# Fitting a helical minibinder to CspD

A lone tryptophan lies exposed on the β-sheet of CspD, a cold shock-like protein from Pseudomonadota. Together with nearby phenylalanines and histidines, it forms an aromatic surface edged by charged loops, and this was the site for a 64-residue minibinder.

Target sequence: MPTGTVKWFNNAKGFGFILPEGGGEDLFAHYSSVEMDGYRTLKAGQPVSFDIEQGDKGLHAKHIRVLKTPASADDSESQDNEKAPNLEDHLITES

Starting binder: SPPSSSKMAKYIRKMAKSVLDYAKKNNLDDEELGELILIVKKHLSKKEQDIFLAFIQELIEEEQ

The two are predicted to dock like this:
Amino acid sequence: MPTGTVKWFNNAKGFGFILPEGGGEDLFAHYSSVEMDGYRTLKAGQPVSFDIEQGDKGLHAKHIRVLKTPASADDSESQDNEKAPNLEDHLITES
Amino acid sequence: SPPSSSKMAKYIRKMAKSVLDYAKKNNLDDEELGELILIVKKHLSKKEQDIFLAFIQELIEEEQ
């Protein structure tokens, strides 16, 4: 399954570009190809999975899904006990 | 910064602006615009490609 990282995504225009894992050509990403509940948005640096579709002039990402953070982030380490989880979780959901 | 570095950045920015202006003038949809961006950046070095995509993002935000 192809995966990569969002280079940037402009939420107002609804498009951006994805760098596939391992490098290679940037993929065009349109918001209508993003599969998520609620507000369809991507953020620079997000890990994503997708299908690659060959367009006439270049590659498009389709069926884009945001991957969970790498398991190590959640499974092993809380940073410390001084957290603002509601605000942090809320902002993460919003972005 | 040196004039030749500034000259290169200005050229890449002008290229990005021209792509967006062409897309508007010809009523390209987002997929057509995305493909045009991909074609134009292929003519640039890898470093210049990243700069080009950054100018595309910046200019789109200026239009908001």
């Amino acid at each position: 399954m192809p995966t990569g990282t969002v280079k940037w995504f402009n939420n107002a225009k609804g498009f951006g570009f994805i760098l596939p894992e391992g490098g290679g050509e940037d993929l065009f990403a349109h918001y209508s190809s993003v599969e998520m509940d609620g507000y369809r948005t991507l953020k620079a640096g997000q890990p994503v999975s997708f299908d690659i579709e060959q367009g006439d002039k270049g590659l498009h990402a389709k069926h884009i899904r945001v991957l969970k953070t790498p398991a190590s982030a959640d499974d092993s380490e809380s940073q410390d006990n001084e957290k603002a989880p509601n605000l942090e979780d809320h902002l993460i959901t919003e972005s | 910064s040196p004039p030749s570095s500034s000259k290169m950045a200005k050229y890449i920015r002008k290229m990005a602006k021209s792509v967006l202006d062409y897309a508007k003038k010809n009523n390209l949809d987002d997929e057509e615009l995305g493909e045009l961006i991909l074609i134009v950046k292929k003519h640039l070095s890898k470093k210049e490609q990243d700069i080009f995509l950054a100018f595309i993002q910046e200019l789109i935000e200026e239009e908001q």

All structures and outcomes here were predicted by computer, and none was tested experimentally.

In the starting model, the binder's second helix lay across target F15, F17 and F28, while its third covered the tryptophan, target W8. Each variant was built from the best design so far, called the reference, and compared with it. Swaps always refer to the binder, and target residues are marked as such.

## 1. G34F, L53F, Q57L, Q64Y

The predicted consequence of G34F, L53F, Q57L and Q64Y was much weaker binding. The variant could not be placed reliably on the target. In the reference, G34 of helix 2 grazed target F17 and F28, so a ring there may have had no room. In helix 3, L53 lay against target F17 and Q57 against target W8, while Q64 in the tail touched target A12. The swaps came together, so none could be blamed alone.

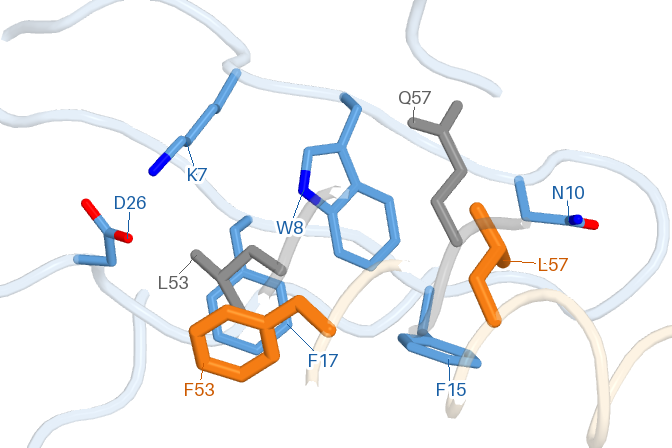
L53F and Q57L near target W8, F15 and F17, with old side chains in gray, new ones in orange and target residues in blue. Here and below, any dashes link polar atoms that lie close in one sampled model; the discussion ignores those that don't recur across predictions.

## 2. E31K, K42E, K46R

Here is what E31K, K42E and K46R did in the model: they lowered affinity sharply. No dependable complex emerged. E31 had rested against target F28 and H60, K42 had just reached target E25, and K46 had no lasting contact. Both charge reversals were plausible causes, since a lysine may suit the histidine poorly and a glutamate at 42 would face another acid.

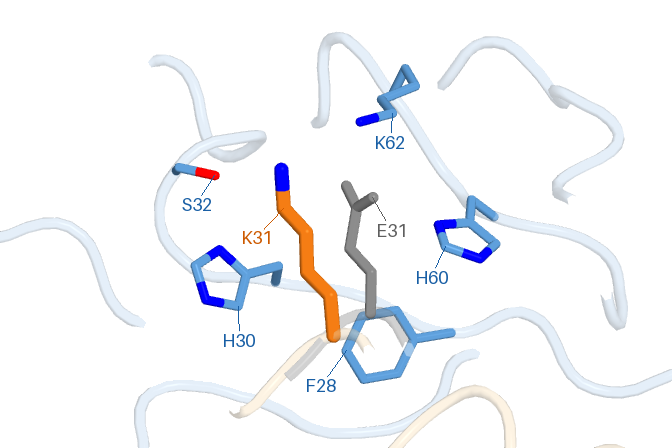
E31K beside target F28, H30 and H60.

## 3. E35Q, L38H, Q64R

With E35Q, L38H and Q64R, predicted affinity decreased greatly. The binder's position became uncertain. In helix 2, E35 had hydrogen-bonded to target H60 beside target K57, and L38 had covered target F17 and G58. A polar histidine may have been a poor substitute for leucine over that ring, although the changes at 35 and in the tail could also have contributed.

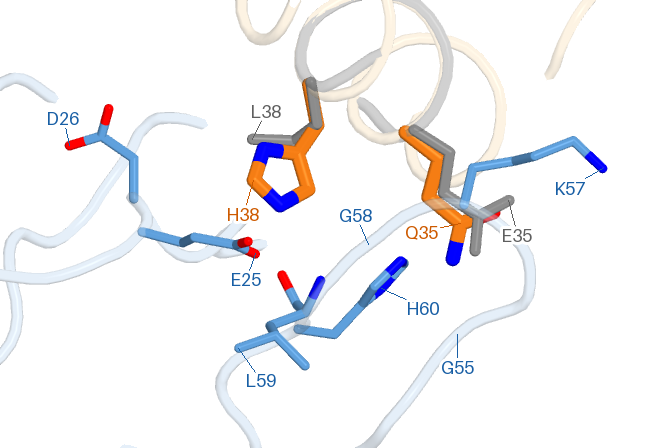
L38H and E35Q, laid onto the reference pose, near target D26, K57, G58 and H60.

## 4. I37M, K41M, Q57E, I60F

Consider I37M, K41M, Q57E and I60F, which were predicted to help binding. I37 had touched only target F17, whereas M37 also reached target W8 and F15. M41 gave up the lysine's salt bridge to target D26 and settled on target F17. In helix 3, E57 stayed against target W8, and F60 added target N10 to its contacts with target K13 and F15.

Methionine is unbranched and flexible, and its sulfur interacts well with aromatic rings. Better coverage of those rings was a likely explanation, though no swap was isolated. This variant became the reference.

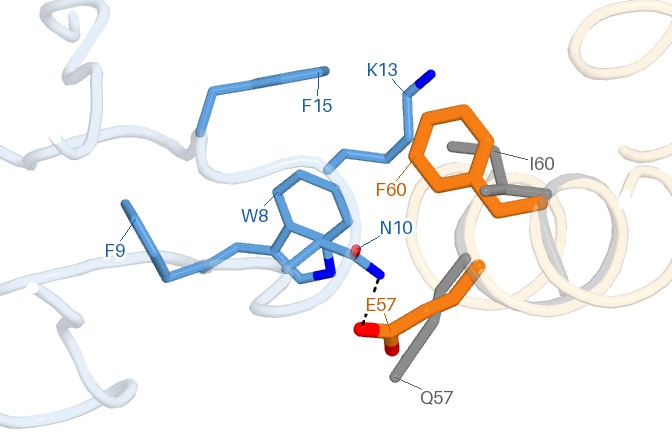
I60F and Q57E near target W8, N10, K13 and F15, with the old binder laid onto the new pose.

## 5. P2N, L33V, E35L, L38Q

The P2N, L33V, E35L and L38Q variant was expected to lose affinity. Position 2 stayed clear of the target, and V33 kept the contact with target F15. L35 still touched target K57 but could not hydrogen-bond to target H60. Q38 kept target F17 and bonded to the backbone of target D26, but lost the leucine's contact with target F28. Neither that bond nor a new salt bridge from E32 to target K57 appeared to compensate, and the reference stood.

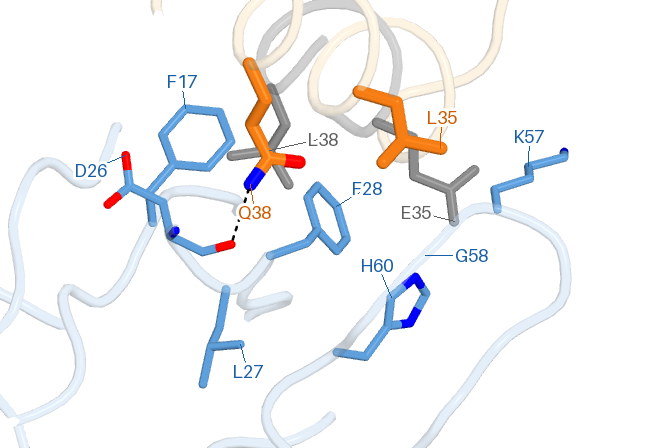
L38Q and E35L among target F17, D26, F28, K57 and H60.

## 6. G34T, M41I, D50L, L53V

Combining G34T, M41I, D50L and L53V greatly weakened predicted binding. The model found no convincing arrangement. G34 had sat just above target F15, F17 and F28, M41 on target F17, and L53 on target W8 and F17; D50 had no regular partner. Threonine, isoleucine and valine all branch close to the backbone, which may have crowded the interface and strained the helices.

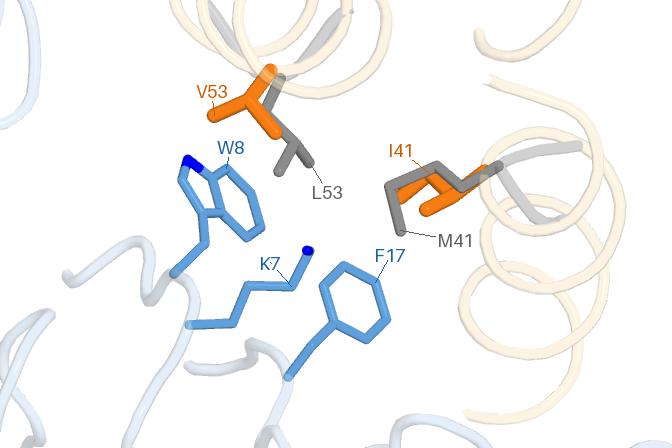
L53V and M41I, laid onto the reference pose, near target K7, W8 and F17.

## 7. E31W, M37Y, E57I

In the prediction, E31W, M37Y and E57I lowered affinity steeply. W31 added target H30 to its contacts with target F28 and H60, but lost the hydrogen bond to the latter. Y37 touched the same rings as methionine had, and I57 remained on target W8. The contacts did not explain so large a drop, although stiff, bulky rings may have fitted less comfortably.

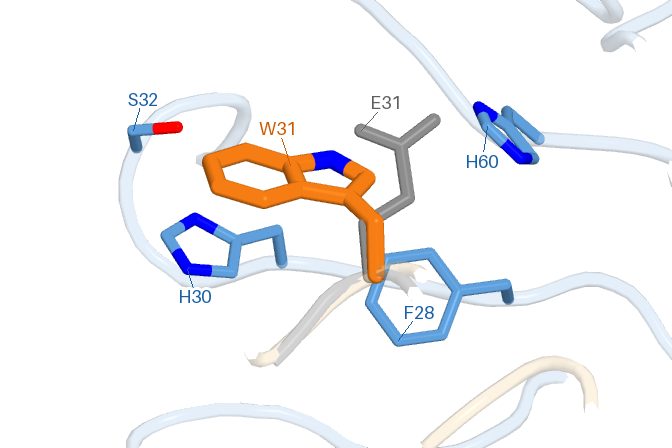
E31W against target F28, H30 and H60.

## 8. E35R, M37T, F60N

The computed affinity of the E35R, M37T and F60N variant fell a long way. The binder shifted on the target. R35 formed a salt bridge with target E25 and hydrogen bonds to the backbone of target K57 and L59. Meanwhile, T37 retained only target W8, N60 retained only target K13, and M41 left target F17. The new polar contacts seemed a poor exchange for coverage of the aromatic surface.

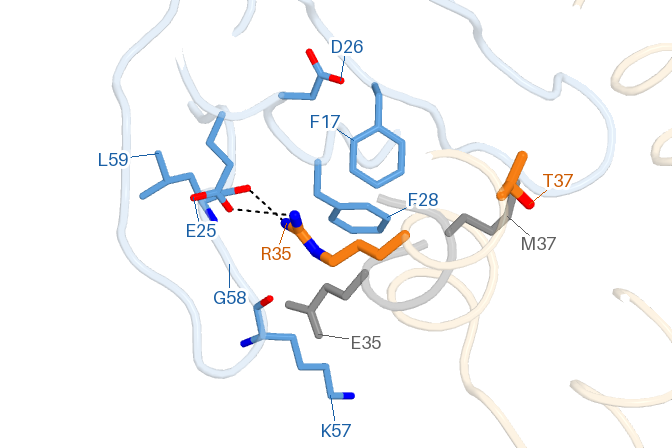
E35R and M37T near target F17, E25, K57 and L59.

## 9. E31D, E35L, L53P

Next came E31D, E35L and L53P, which were predicted to hurt binding badly. The shorter D31 kept target F28 but no longer reached target H60, and L35 also lost its hydrogen bond to that histidine. P53 still touched target W8 but left target F17. Proline lacks the amide hydrogen that a helix needs, so it may also have distorted helix 3.

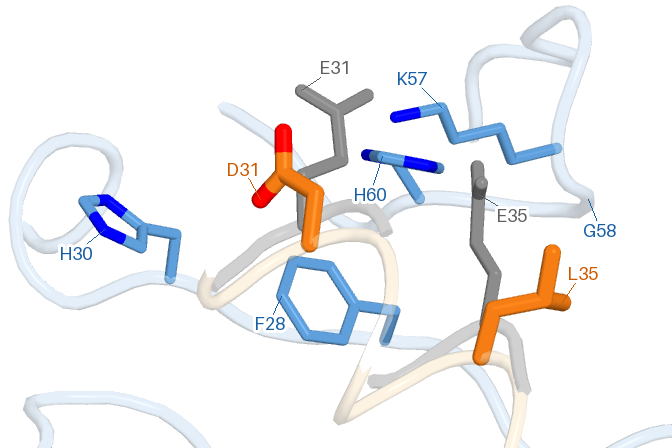
E31D and E35L near target F28, K57 and H60.

## 10. D30L, E57Y, E61Y

A variant with D30L, E57Y and E61Y was expected to lose much of its affinity. Its placement was unreliable. D30 had lain against target F15 and E57 against target W8, while E61 had no consistent contact. Exchanging acids for larger, less polar residues may have crowded the edge of the site, but there were no trustworthy new contacts to show this.

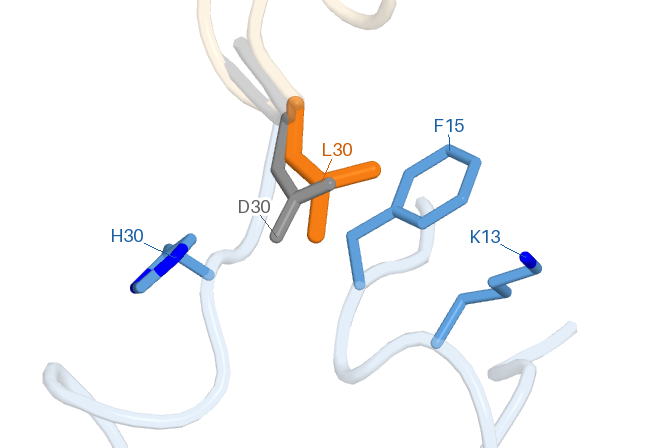
D30L near target K13, F15 and H30.

## 11. L38E, D50E, L53A, E57Q

The modelled consequence of L38E, D50E, L53A and E57Q was far weaker binding. No well-defined complex resulted. L38 had covered target F17, D26 and F28, so glutamate would bring a charge close to both rings and an acid. Alanine would remove most of the side chain that L53 laid on target W8 and F17. These seemed likelier causes than the milder swaps at 50 and 57.

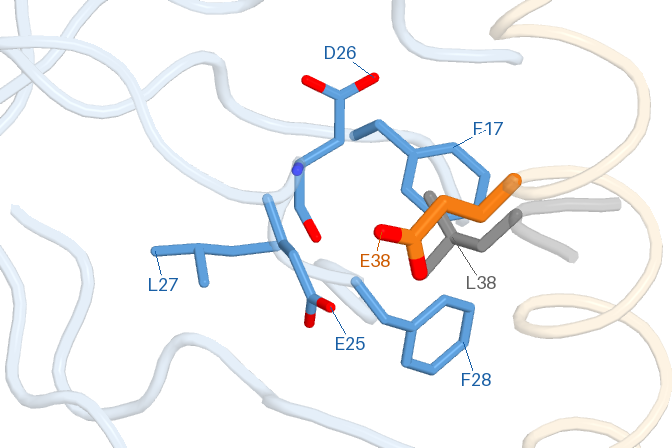
L38E near target F17, E25, D26 and F28.

## 12. D30N, E32Q, F55A

Here is what D30N, E32Q and F55A did: they raised predicted affinity. N30, near the start of helix 2, kept the contact with target F15, leaned against target K13 and hydrogen-bonded to its backbone. Unlike aspartate, asparagine can donate a hydrogen bond, which may explain the gain. E63 also formed a salt bridge with target K13. Positions 32 and 55 had no lasting target contact before or after, though indirect effects remained possible. All three swaps entered the reference.

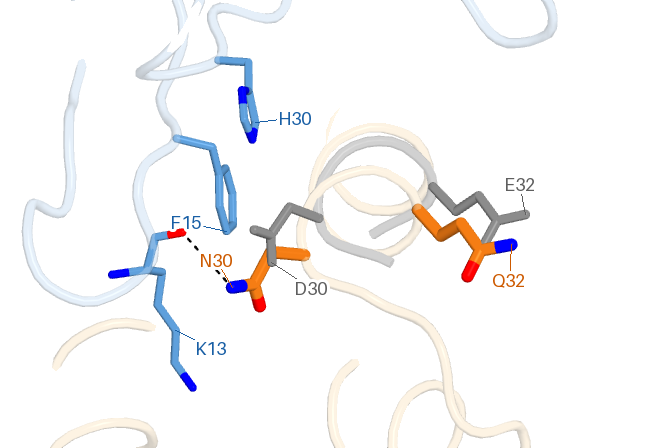
D30N and E32Q near target K13, F15 and H30.

## 13. E31I, E35L, F60L

With E31I, E35L and F60L, computed affinity increased. I31 added target H30 to its contact with target F28. L35 gave up the hydrogen bond to target H60 but lay against that residue and target F28 and K57. L60 kept only target K13, losing target W8, N10 and F15, and the E63 salt bridge disappeared.

E35L had also appeared in variants 5 and 9, where it did not reach target F28. Its value therefore seemed to depend on its neighbors, and here I31 and L35 may have formed a joint nonpolar cover for that ring. This variant became the reference.

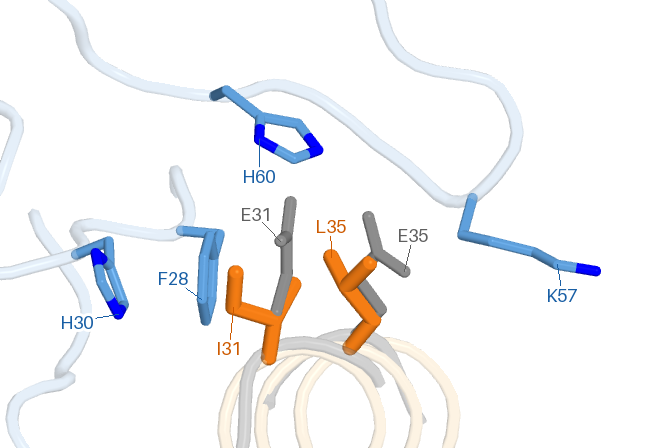
E35L and E31I against target F28, H30, K57 and H60.

## 14. K42R, Q49K, L60F

Consider K42R, Q49K and L60F, which left predicted binding about the same. R42 kept the salt bridge to target E25 and added a hydrogen bond to the backbone of target K57. K49 exchanged a hydrogen bond with target K7 for a salt bridge with target D26. F60 regained target W8 and N10. The added contacts brought no net benefit, so the reference was retained.

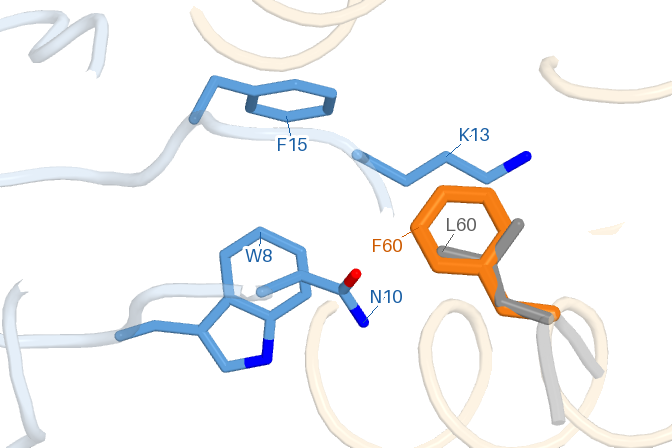
L60F near target W8, N10, K13 and F15.

## 15. K10R, N30D, K46E

The K10R, N30D and K46E variant was expected to lose affinity. Position 10 in helix 1 and position 46 in helix 3 stayed off the target. D30 still touched target K13 and F15, but replaced the backbone hydrogen bond with a salt bridge to that lysine. Read alongside variant 12, this suggested that the neutral amide served better than an exposed ion pair.

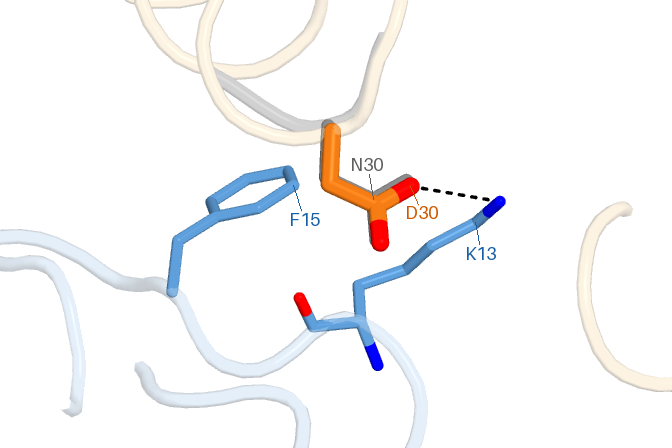
N30D beside target K13 and F15.

## 16. N30S, I31V, I56L, Q64S

In the model, N30S, I31V, I56L and Q64S weakened binding greatly. S30 kept the backbone hydrogen bond to target K13 but no longer rested against that residue. V31 held the same partners as isoleucine. L56 lost target W8, and S64 lost a faint contact with target A12. Several small losses of fit may have added up, and keeping the hydrogen bond at 30 was not enough.

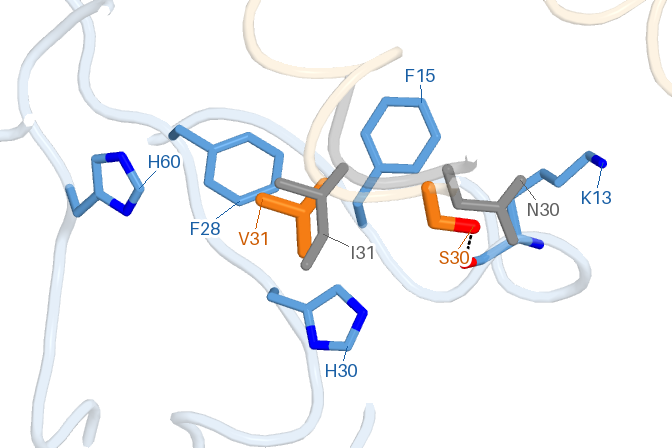
N30S and I31V near target K13, F15, F28 and H30.

## 17. N30D, I39M, L60F

Together, N30D, I39M and L60F lowered predicted affinity sharply. D30 again traded the backbone hydrogen bond for a salt bridge with target K13. M39 lost a marginal contact with target K57, while F60 added target N10. Since L60F had been tolerated in variant 14, suspicion fell on D30, although the contacts did not explain why the drop exceeded that of variant 15.

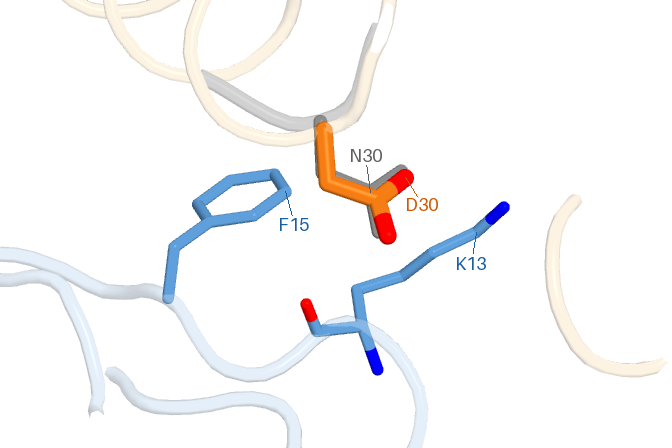
N30D next to target K13 and F15.

## 18. N30P, G34L, K42Y, E57N

The modelled affinity of the N30P, G34L, K42Y and E57N variant decreased greatly. It had no credible position on the target. Proline could not supply the hydrogen bond of N30, and tyrosine could not form the salt bridge from 42 to target E25. The shorter N57 may not have reached target N10, to which E57 had bonded. As in variants 1 and 6, a side chain at 34 may also have blocked close approach.

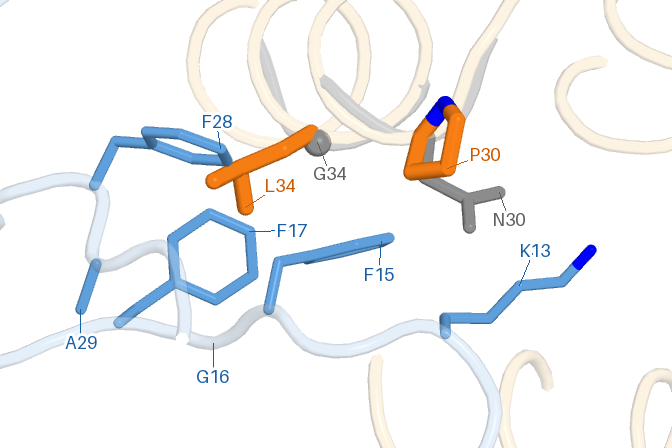
N30P and G34L, laid onto the reference pose, near target K13, F15, F17 and F28.

## 19. N30F, I31L, L33F, E57M

Consider N30F, I31L, L33F and E57M, which were predicted to hurt binding severely. The complex was again poorly defined. N30 and L33 had both touched target F15, so two new rings may have competed for space there. The side chains at 30 and 57 also lost the groups that had bonded to target K13 and N10. The effect of reshaping I31, over target F28 and H30, could not be separated.

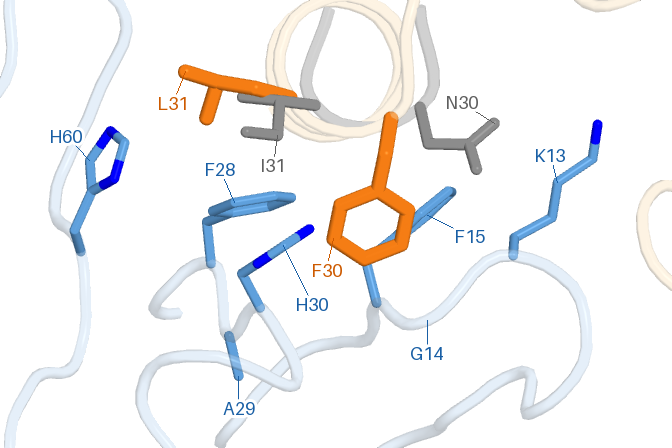
N30F and I31L, laid onto the reference pose, near target K13, F15, F28 and H30.

## The resulting design

Variant 13 was the best overall, with a confidently modelled interface and far better predicted binding than the start. It carried D30N, E31I, E32Q, E35L, I37M, K41M, F55A, Q57E and I60L.

Final binder: SPPSSSKMAKYIRKMAKSVLDYAKKNNLDNIQLGLLMLIVMKHLSKKEQDIFLAAIEELLEEEQ

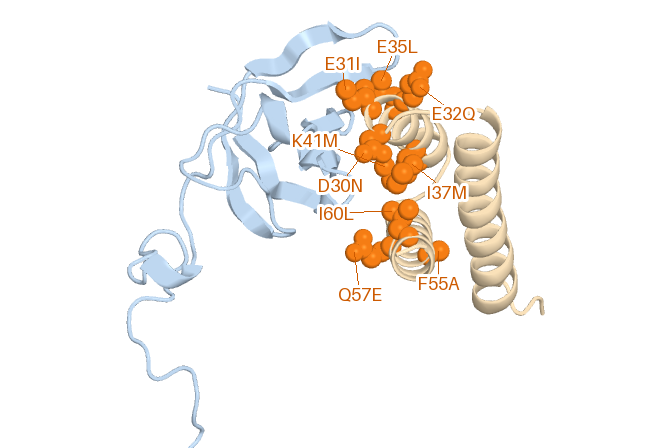
The final complex, with the target in pale blue, the binder in pale orange and side chains that differ from the start as orange spheres.

## What CspD wants from a binder

The predictions favored aliphatic side chains over the target's aromatic rings. M37 spanned target W8, F15 and F17, supported by L33 on target F15, L38 and M41 on target F17, and L53 and I56 on target W8. I31 and L35 together covered target F28 and the adjacent histidines. Position 60, beside target K13, accepted leucine or phenylalanine.

At the rim, the models favored asparagine at 30 for the backbone of target K13 and a positive charge at 42 for target E25. Q49 and E57 supplied hydrogen bonds to target K7 and N10.

The predictions argued against replacing G34 or L53, placing polar residues at 38, returning to aspartate at 30, and adding bulky rings along helix 2. Because swaps always came in groups, these preferences remained inferences, but they pointed consistently toward a close nonpolar fit with a few well-placed polar contacts around it.